Redesigning a minibinder against a CtsR regulator

The target, a CtsR family transcriptional regulator from Eubacteriales: MASKSDYIEQMIKKLLLEHGGYCEISRNAFAEKLNVVPSQISYVIETRFKTQHGYLVESRRGSGGSIRIRRVTNASNAQQLMQLVEYSDTYLGQQEAFIALRSLSEQEIISQKLEQVMRAALSNKSLNFLDSDERDLLRATIFRNMLTSLAALTKEE

The starting binder, 80 residues long: MSAIEKSIEELQRIGEELEKAAEEAGNEKLLRRIRRVRELLDEFAENYYAAGSDSNKYEMYLLAELLIIKMERIAEKFKQ

This is the structural model for those sequences.
């Protein structure tokens, strides 16, 4: 690891990935967890998580103050949907599908209700009348069709 | 080297090993699947390195996780 600042940046990016491009951290608690001083957390956020780097940052007042960081992608919602279609391949497992759908829901590209309906449709339980390979083939086909339709309905923002 | 860069290199190595194993087994269906996933991995790696270190890499982290899961699922086929 090249520096404490690089380490802090990496940990924040990991939190963003785990939570679909959003995280809320307590400066003091996060600094304690990472064994750094709170001012170093502030420095990294102010220098590496700027709007020009594709992030929105909001600080809350008070002794329990928190810092909210949101990833703002350059790709439109439709472009993000089609990227997942491209990488879905001919075979798509249940875990892959669920991870992709959760990411879309966390980024508010689809609603949580829509996520749950799509998970049900693509689940192994729904497709269990097929052998494993056939399930993955059908799941991929349905997934691509659903996301392609969503992309067409989600006009460029 | 970042964690995702190490993962790309490891997946490239695993993909090569899986392809050789599928060829030796004469399993043409699995061989085609492995080759397709290796194409996706190569495309991902090319896009990842072209993006540099800026903020556009968030989407790449998701895609890397999905590719890892694809490789793991393919590897499970050799246990069956």
């Amino acid at each position: 690891m090249a520096s404490k600042s690089d380490y802090i940046e990496q940990m924040i990016k990991k939190l963003l990935l785990e939570h679909g491009g959003y995280c809320e951290i307590s400066r003091n608690a996060f600094a304690e967890k990472l064994n750094v001083v709170p001012s170093q957390i502030s420095y990294v956020i102010e220098t590496r998580f700027k709007t020009q780097h594709g992030y929105l940052v909001e600080s809350r007042r008070g002794s329990g103050g928190s810092i909210r960081i949101r990833r703002v992608t350059n790709a439109s919602n439709a472009q993000q949907l089609m990227q997942l279609v491209e990488y879905s391949d001919t075979y798509l497992g249940q875990q892959e599908a669920f991870i992709a759908l959760r990411s879309l829901s966390e980024q508010e590209i689809i609603s949580q209700k829509l996520e749950q309906v799509m998970r049900a449709a693509l689940s192994n339980k729904s497709l269990n009348f097929l052998d494993s390979d056939e399930r993955d083939l059908l799941r991929a086909t349905i997934f691509r069709n659903m996301l392609t339709s969503l992309a067409a309905l989600t006009k460029e923002e | 080297m970042s964690a995702i860069e190490k993962s790309i290199e490891e997946l490239q190595r695993i993909g090569e090993e899986l392809e050789k194993a599928a060829e030796e087994a004469g399993n043409e269906k699995l061989l085609r699947r492995i080759r397709r996933v290796r194409e996706l991995l190569d495309e991902f790696a090319e896009n990842y390195y072209a993006a540099g270190s800026d903020s556009n890499k968030y989407e790449m982290y998701l895609l890397a996780e999905l590719l890892i899961i694809k490789m793991e699922r393919i590897a499970e086929k050799f246990k069956q």

The binder's second and third helices face a site made of target helices (including Q83, Y87, E96, I99 and D136) and loop residues (including D89 and Y91). All structures and changes in binding here come from computation, not measurement. Each trial mutates the best design so far and is compared with it.

Problem: Binder R33, in helix 2, rests on target Y91, while Y61, in helix 3, has no steady contact. What do R33->F and Y61->V do?

Solution: They are predicted to impair binding greatly, leaving no reliable pose. Removing a positive charge near target aspartates may contribute.

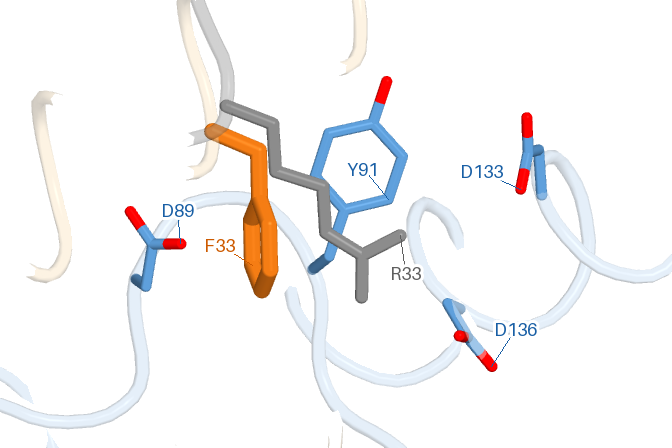
R33->F overlaid on the earlier pose near target D89, Y91, D133 and D136, with the old side chain gray, the new orange and target residues blue. Here and below, any dashes link polar atoms that lie close in one sampled model; only those that persist from model to model count as bonds in the text.

Problem: Binder N47 hydrogen-bonds to target Y87, and I69 lies against target Q95 and E96. How do N47->E and I69->L fare?

Solution: The variant ranks higher, and both mutations are kept. E47 only grazes target Q83 and Y87, but L69 also reaches target I99, a hydrophobic contact that may explain the gain.

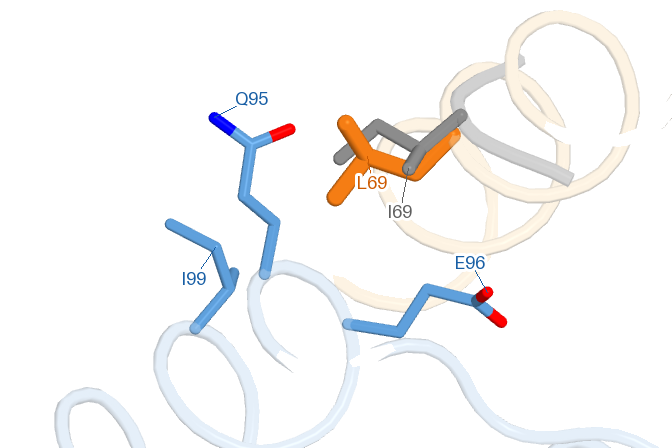
I69->L with target Q95, E96 and I99.

Problem: Binder E65 leans on target I99; A22 and E72 make no lasting contact. What follows from A22->I, E65->D and E72->Q?

Solution: The set is predicted to be harmless but no help, and is dropped. None of the new residues holds a contact, suggesting that E65's touch matters little.

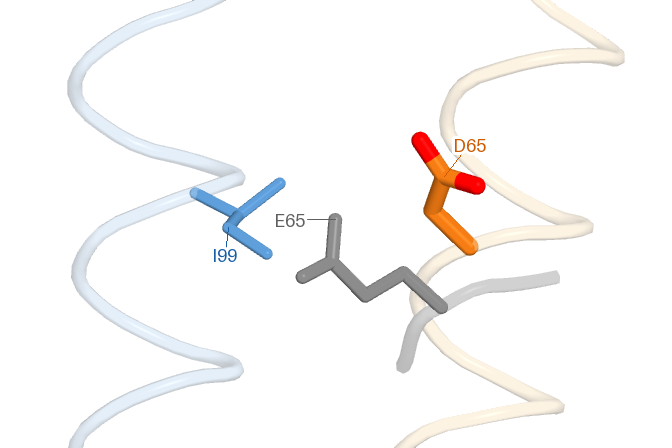
E65->D with target I99.

Problem: In binder helix 3, L62 meets target L84 and S103, E65 meets I99, and L69 meets Q95, E96 and I99. What about L62->E, E65->Q and L69->R?

Solution: This is expected to be a much weaker binder, with no dependable pose. Charged groups probably suit the hydrophobic patch at target L84 and I99 poorly.

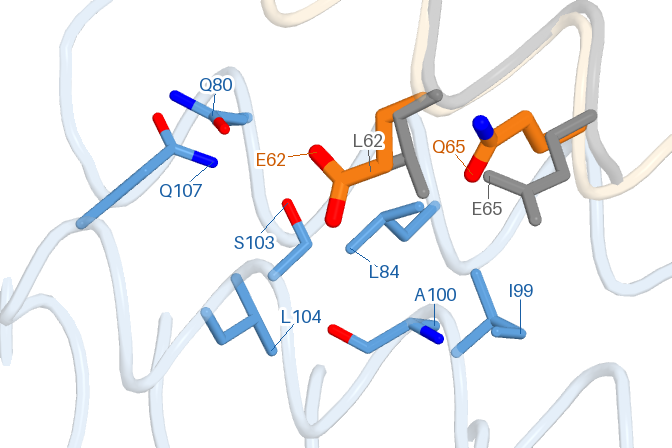
L62->E and E65->Q overlaid on the earlier pose near target L84, I99 and S103.

Problem: Binder R73 touches target G93, hydrogen-bonds to S132 and forms a salt bridge with D136. Binder L62 sits on target L84 and S103, and loop residue N56 now lacks a steady partner. How do N56->K, L62->V and R73->M compare?

Solution: They rank far lower, and the placement becomes uncertain. Methionine cannot form a salt bridge, and valine may be too short to reach target L84.

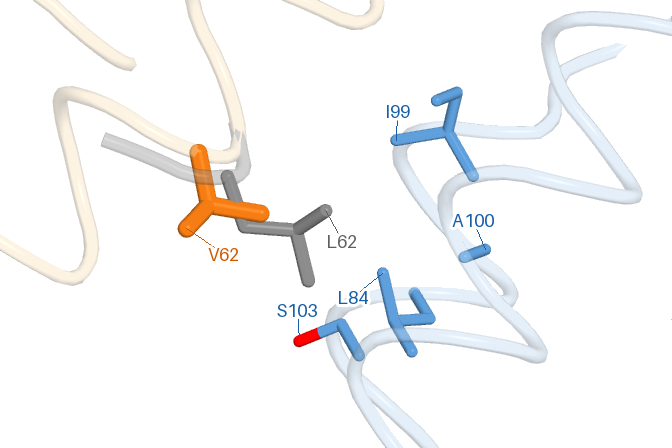
L62->V overlaid on the earlier pose near target L84, I99, A100 and S103.

Problem: Binder L40 lies against target Y87 and D89, and L66 against target E96. What happens with L40->V and L66->I?

Solution: The design is predicted to bind far worse, without a trustworthy pose. Both side chains now branch next to the backbone and valine is shorter, so either could disturb packing.

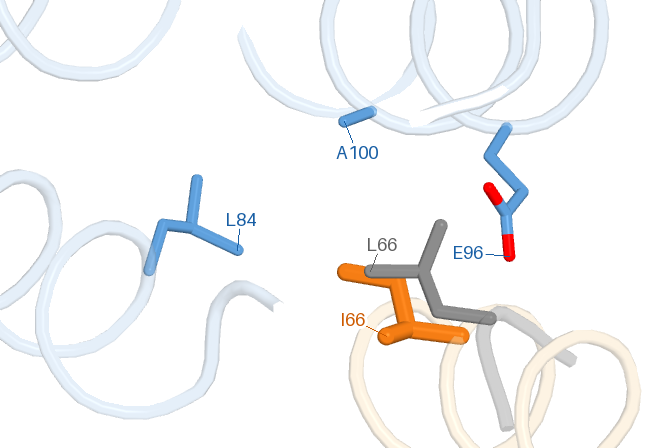
L66->I with target L84, E96 and A100.

Problem: Binder E59 just brushes target Q80 and Q83, and E65 contacts target I99. What do E59->Q and E65->D bring?

Solution: They are predicted to improve binding and are carried forward. Q59 hydrogen-bonds to target Q83 and the Q80 backbone, and binder N56 also bonds to Q80; D65 hardly reaches I99. Since E65->D appeared in a neutral trial, the likelier cause is Q59, whose amide can both donate and accept hydrogen bonds.

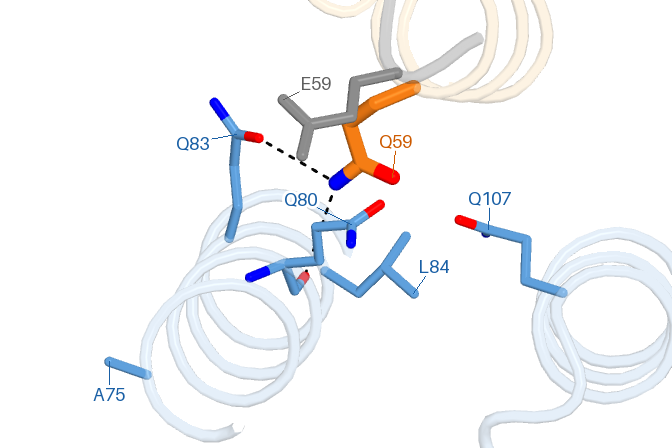
E59->Q with target Q80, Q83 and L84.

Problem: Binder E47 now hydrogen-bonds to target Q83, and L63 nestles against target Q83 and Y87. How do E47->L and L63->F do?

Solution: The variant ranks much lower. F63 adds contact with target L84, but L47 cannot bond to Q83, and binder F44 loses its backbone hydrogen bond with target Y87. The larger ring may unsettle neighboring contacts.

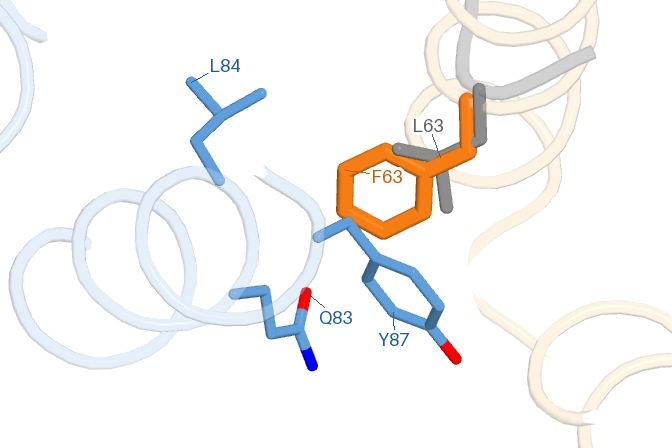
L63->F with target Q83, L84 and Y87.

Problem: Binder K29 pairs with target D133, and R73 with target D136 and S132. What is the effect of K29->E and R73->Q?

Solution: They are predicted to be very harmful. E29 hydrogen-bonds to target Y91 and Q73 to target E96, but the salt bridges are gone. This acidic patch seems to favor positive partners.

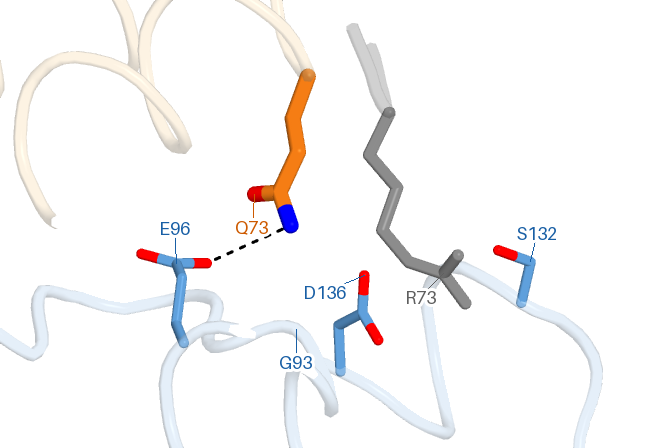
R73->Q with target G93, E96, S132 and D136.

Problem: Binder K70 forms a salt bridge with target E96 and hydrogen-bonds to the backbone of S88 and Y91. Binder L63 contacts target Q83 and Y87. What comes of L63->A and K70->R?

Solution: A much weaker binder is expected. R70 gains a salt bridge with target D89 but loses S88, A63 loses Q83, and the pose shifts, breaking binder F44's bond with target Y87. Keeping the charge apparently does not ensure the fit.

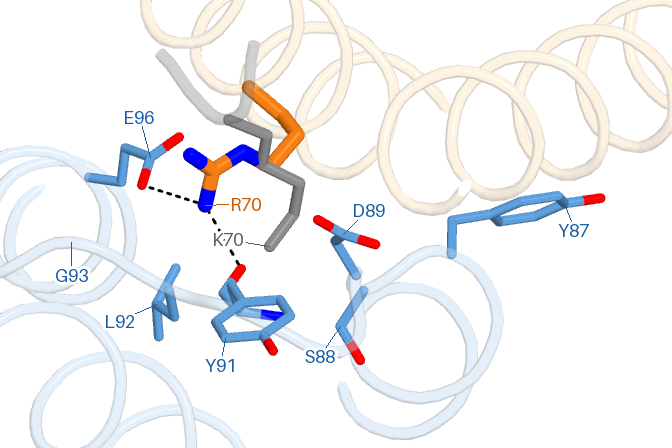
K70->R with target S88, D89, Y91 and E96.

Problem: In helix 3, binder L63 touches target Q83 and Y87, L66 touches target E96 and I99, and M71 has no steady partner. How do L63->I, L66->I and M71->F fare?

Solution: The design is predicted to bind better and becomes the best so far. I63 keeps its partners, I66 keeps only I99, F71 has none, and binder E47 gains a hydrogen bond to target Y87. These contacts do not clearly explain the gain. L66->I is tolerable here, which casts suspicion on L40->V in the earlier pairing.

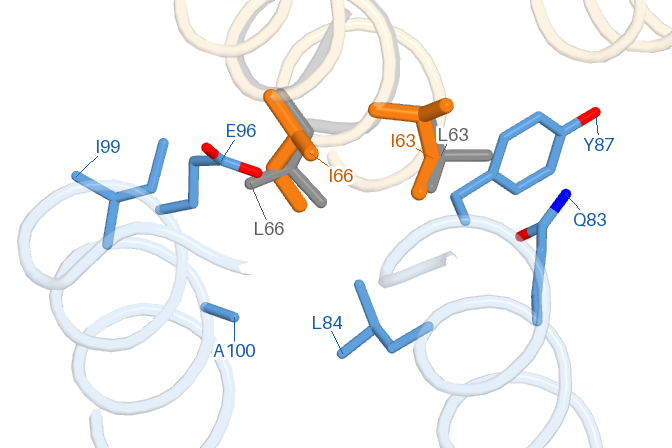
L66->I and L63->I with target Q83, Y87, E96 and I99.

Problem: Binder D65 skims target I99, and K70 bridges target E96 and the loop backbone. What about D65->F and K70->E?

Solution: The pair ranks far lower and yields no convincing pose. E70 would probably repel target E96 and cannot donate lysine's hydrogen bonds.

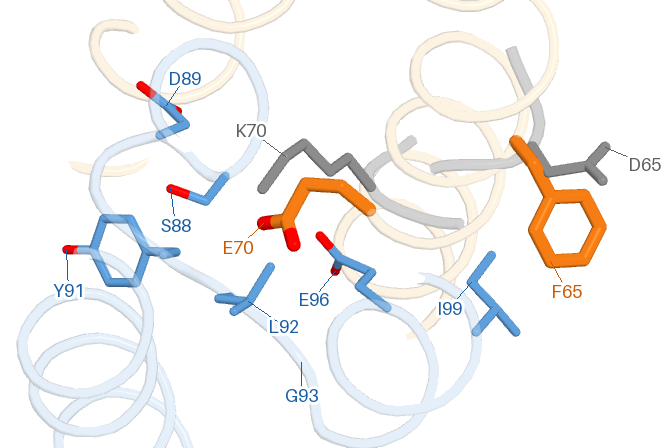
K70->E and D65->F overlaid on the earlier pose near target D89, E96 and I99.

Problem: Binder F44 rests on target Y87 and shares a backbone hydrogen bond with it; L69 covers target Q95, E96 and I99. What do F44->I and L69->F do?

Solution: They are predicted to impair binding severely, and the pose is in doubt. Isoleucine may replace the ring against Y87 poorly, or F69 may be too bulky.

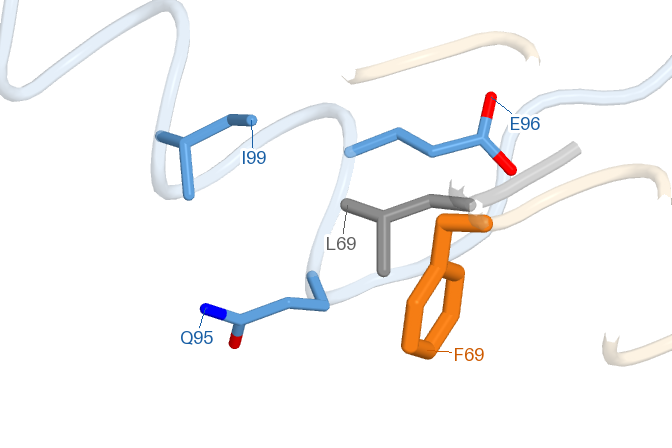
L69->F overlaid on the earlier pose near target Q95, E96 and I99.

Problem: Binder I63 contacts target Q83 and Y87, and L69 contacts target Q95, E96 and I99. How do I63->F and L69->N compare?

Solution: The variant is predicted to bind much worse. Polar N69 keeps only E96. F63 again reaches target L84, and binder F44's bond with target Y87 again disappears, strengthening the suspicion of crowding.

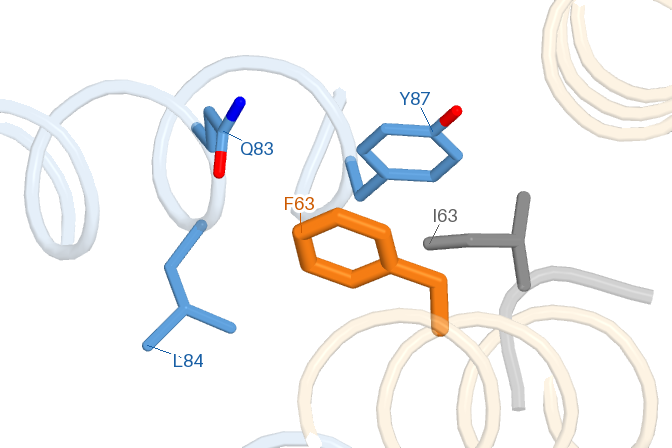
I63->F with target Q83, L84 and Y87.

Problem: Binder N56 hydrogen-bonds to target Q80, and R73 engages target G93, S132 and D136. What follows from N56->D and R73->K?

Solution: The design ranks lower. D56 scarcely meets Q80, and K73 keeps only the D136 salt bridge. Arginine's broad tip probably reaches partners that lysine cannot.

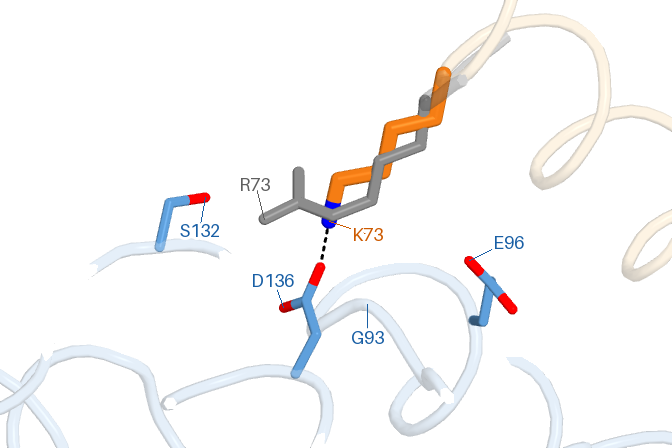
R73->K with target G93, S132 and D136.

Problem: Binder R33 lies on target Y91 and now forms salt bridges with D133 and D136; L40 touches target Y87 and D89. What happens with R33->M and L40->M?

Solution: They are predicted to be strongly harmful. Both methionines keep the packing partners, so the lost salt bridges are the likelier cause.

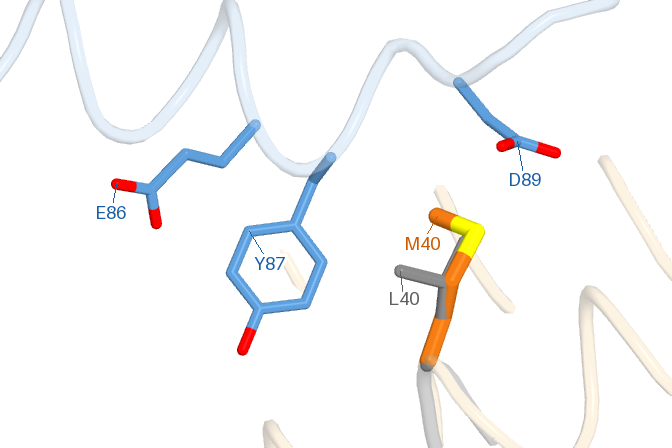
L40->M with target E86, Y87 and D89, the old binder overlaid on the new pose.

The best design overall carries N47->E, E59->Q, L63->I, E65->D, L66->I, I69->L and M71->F. It ranks far higher than the start and has a confidently predicted interface.

Its sequence: MSAIEKSIEELQRIGEELEKAAEEAGNEKLLRRIRRVRELLDEFAEEYYAAGSDSNKYQMYLIADILILKFERIAEKFKQ

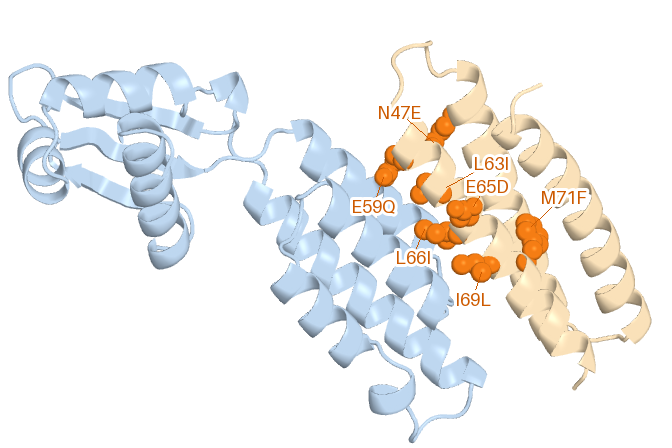
The final complex, target pale blue and binder pale orange, with side chains that differ from the start as orange spheres.

The predictions favor a hydrophobic center with polar edges, though mutations were always tested in groups. Binder L40, F44 and I63 cover target Y87, while L62, I66 and L69 cover the patch around target I99. Binder N56 and Q59 supply amides for target Q80, and Q59 and E47 hydrogen-bond to target Q83.

The target's acidic residues call for positive partners: binder K29, R33, R73 and K77 for D133 and D136, R36 for D89, and K70 for E96. The predictions argue against removing those charges where tested, exchanging lysine and arginine at 70 or 73, shortening 40 or 62, putting phenylalanine at 63 or 69, or placing polar side chains at 62 or 69.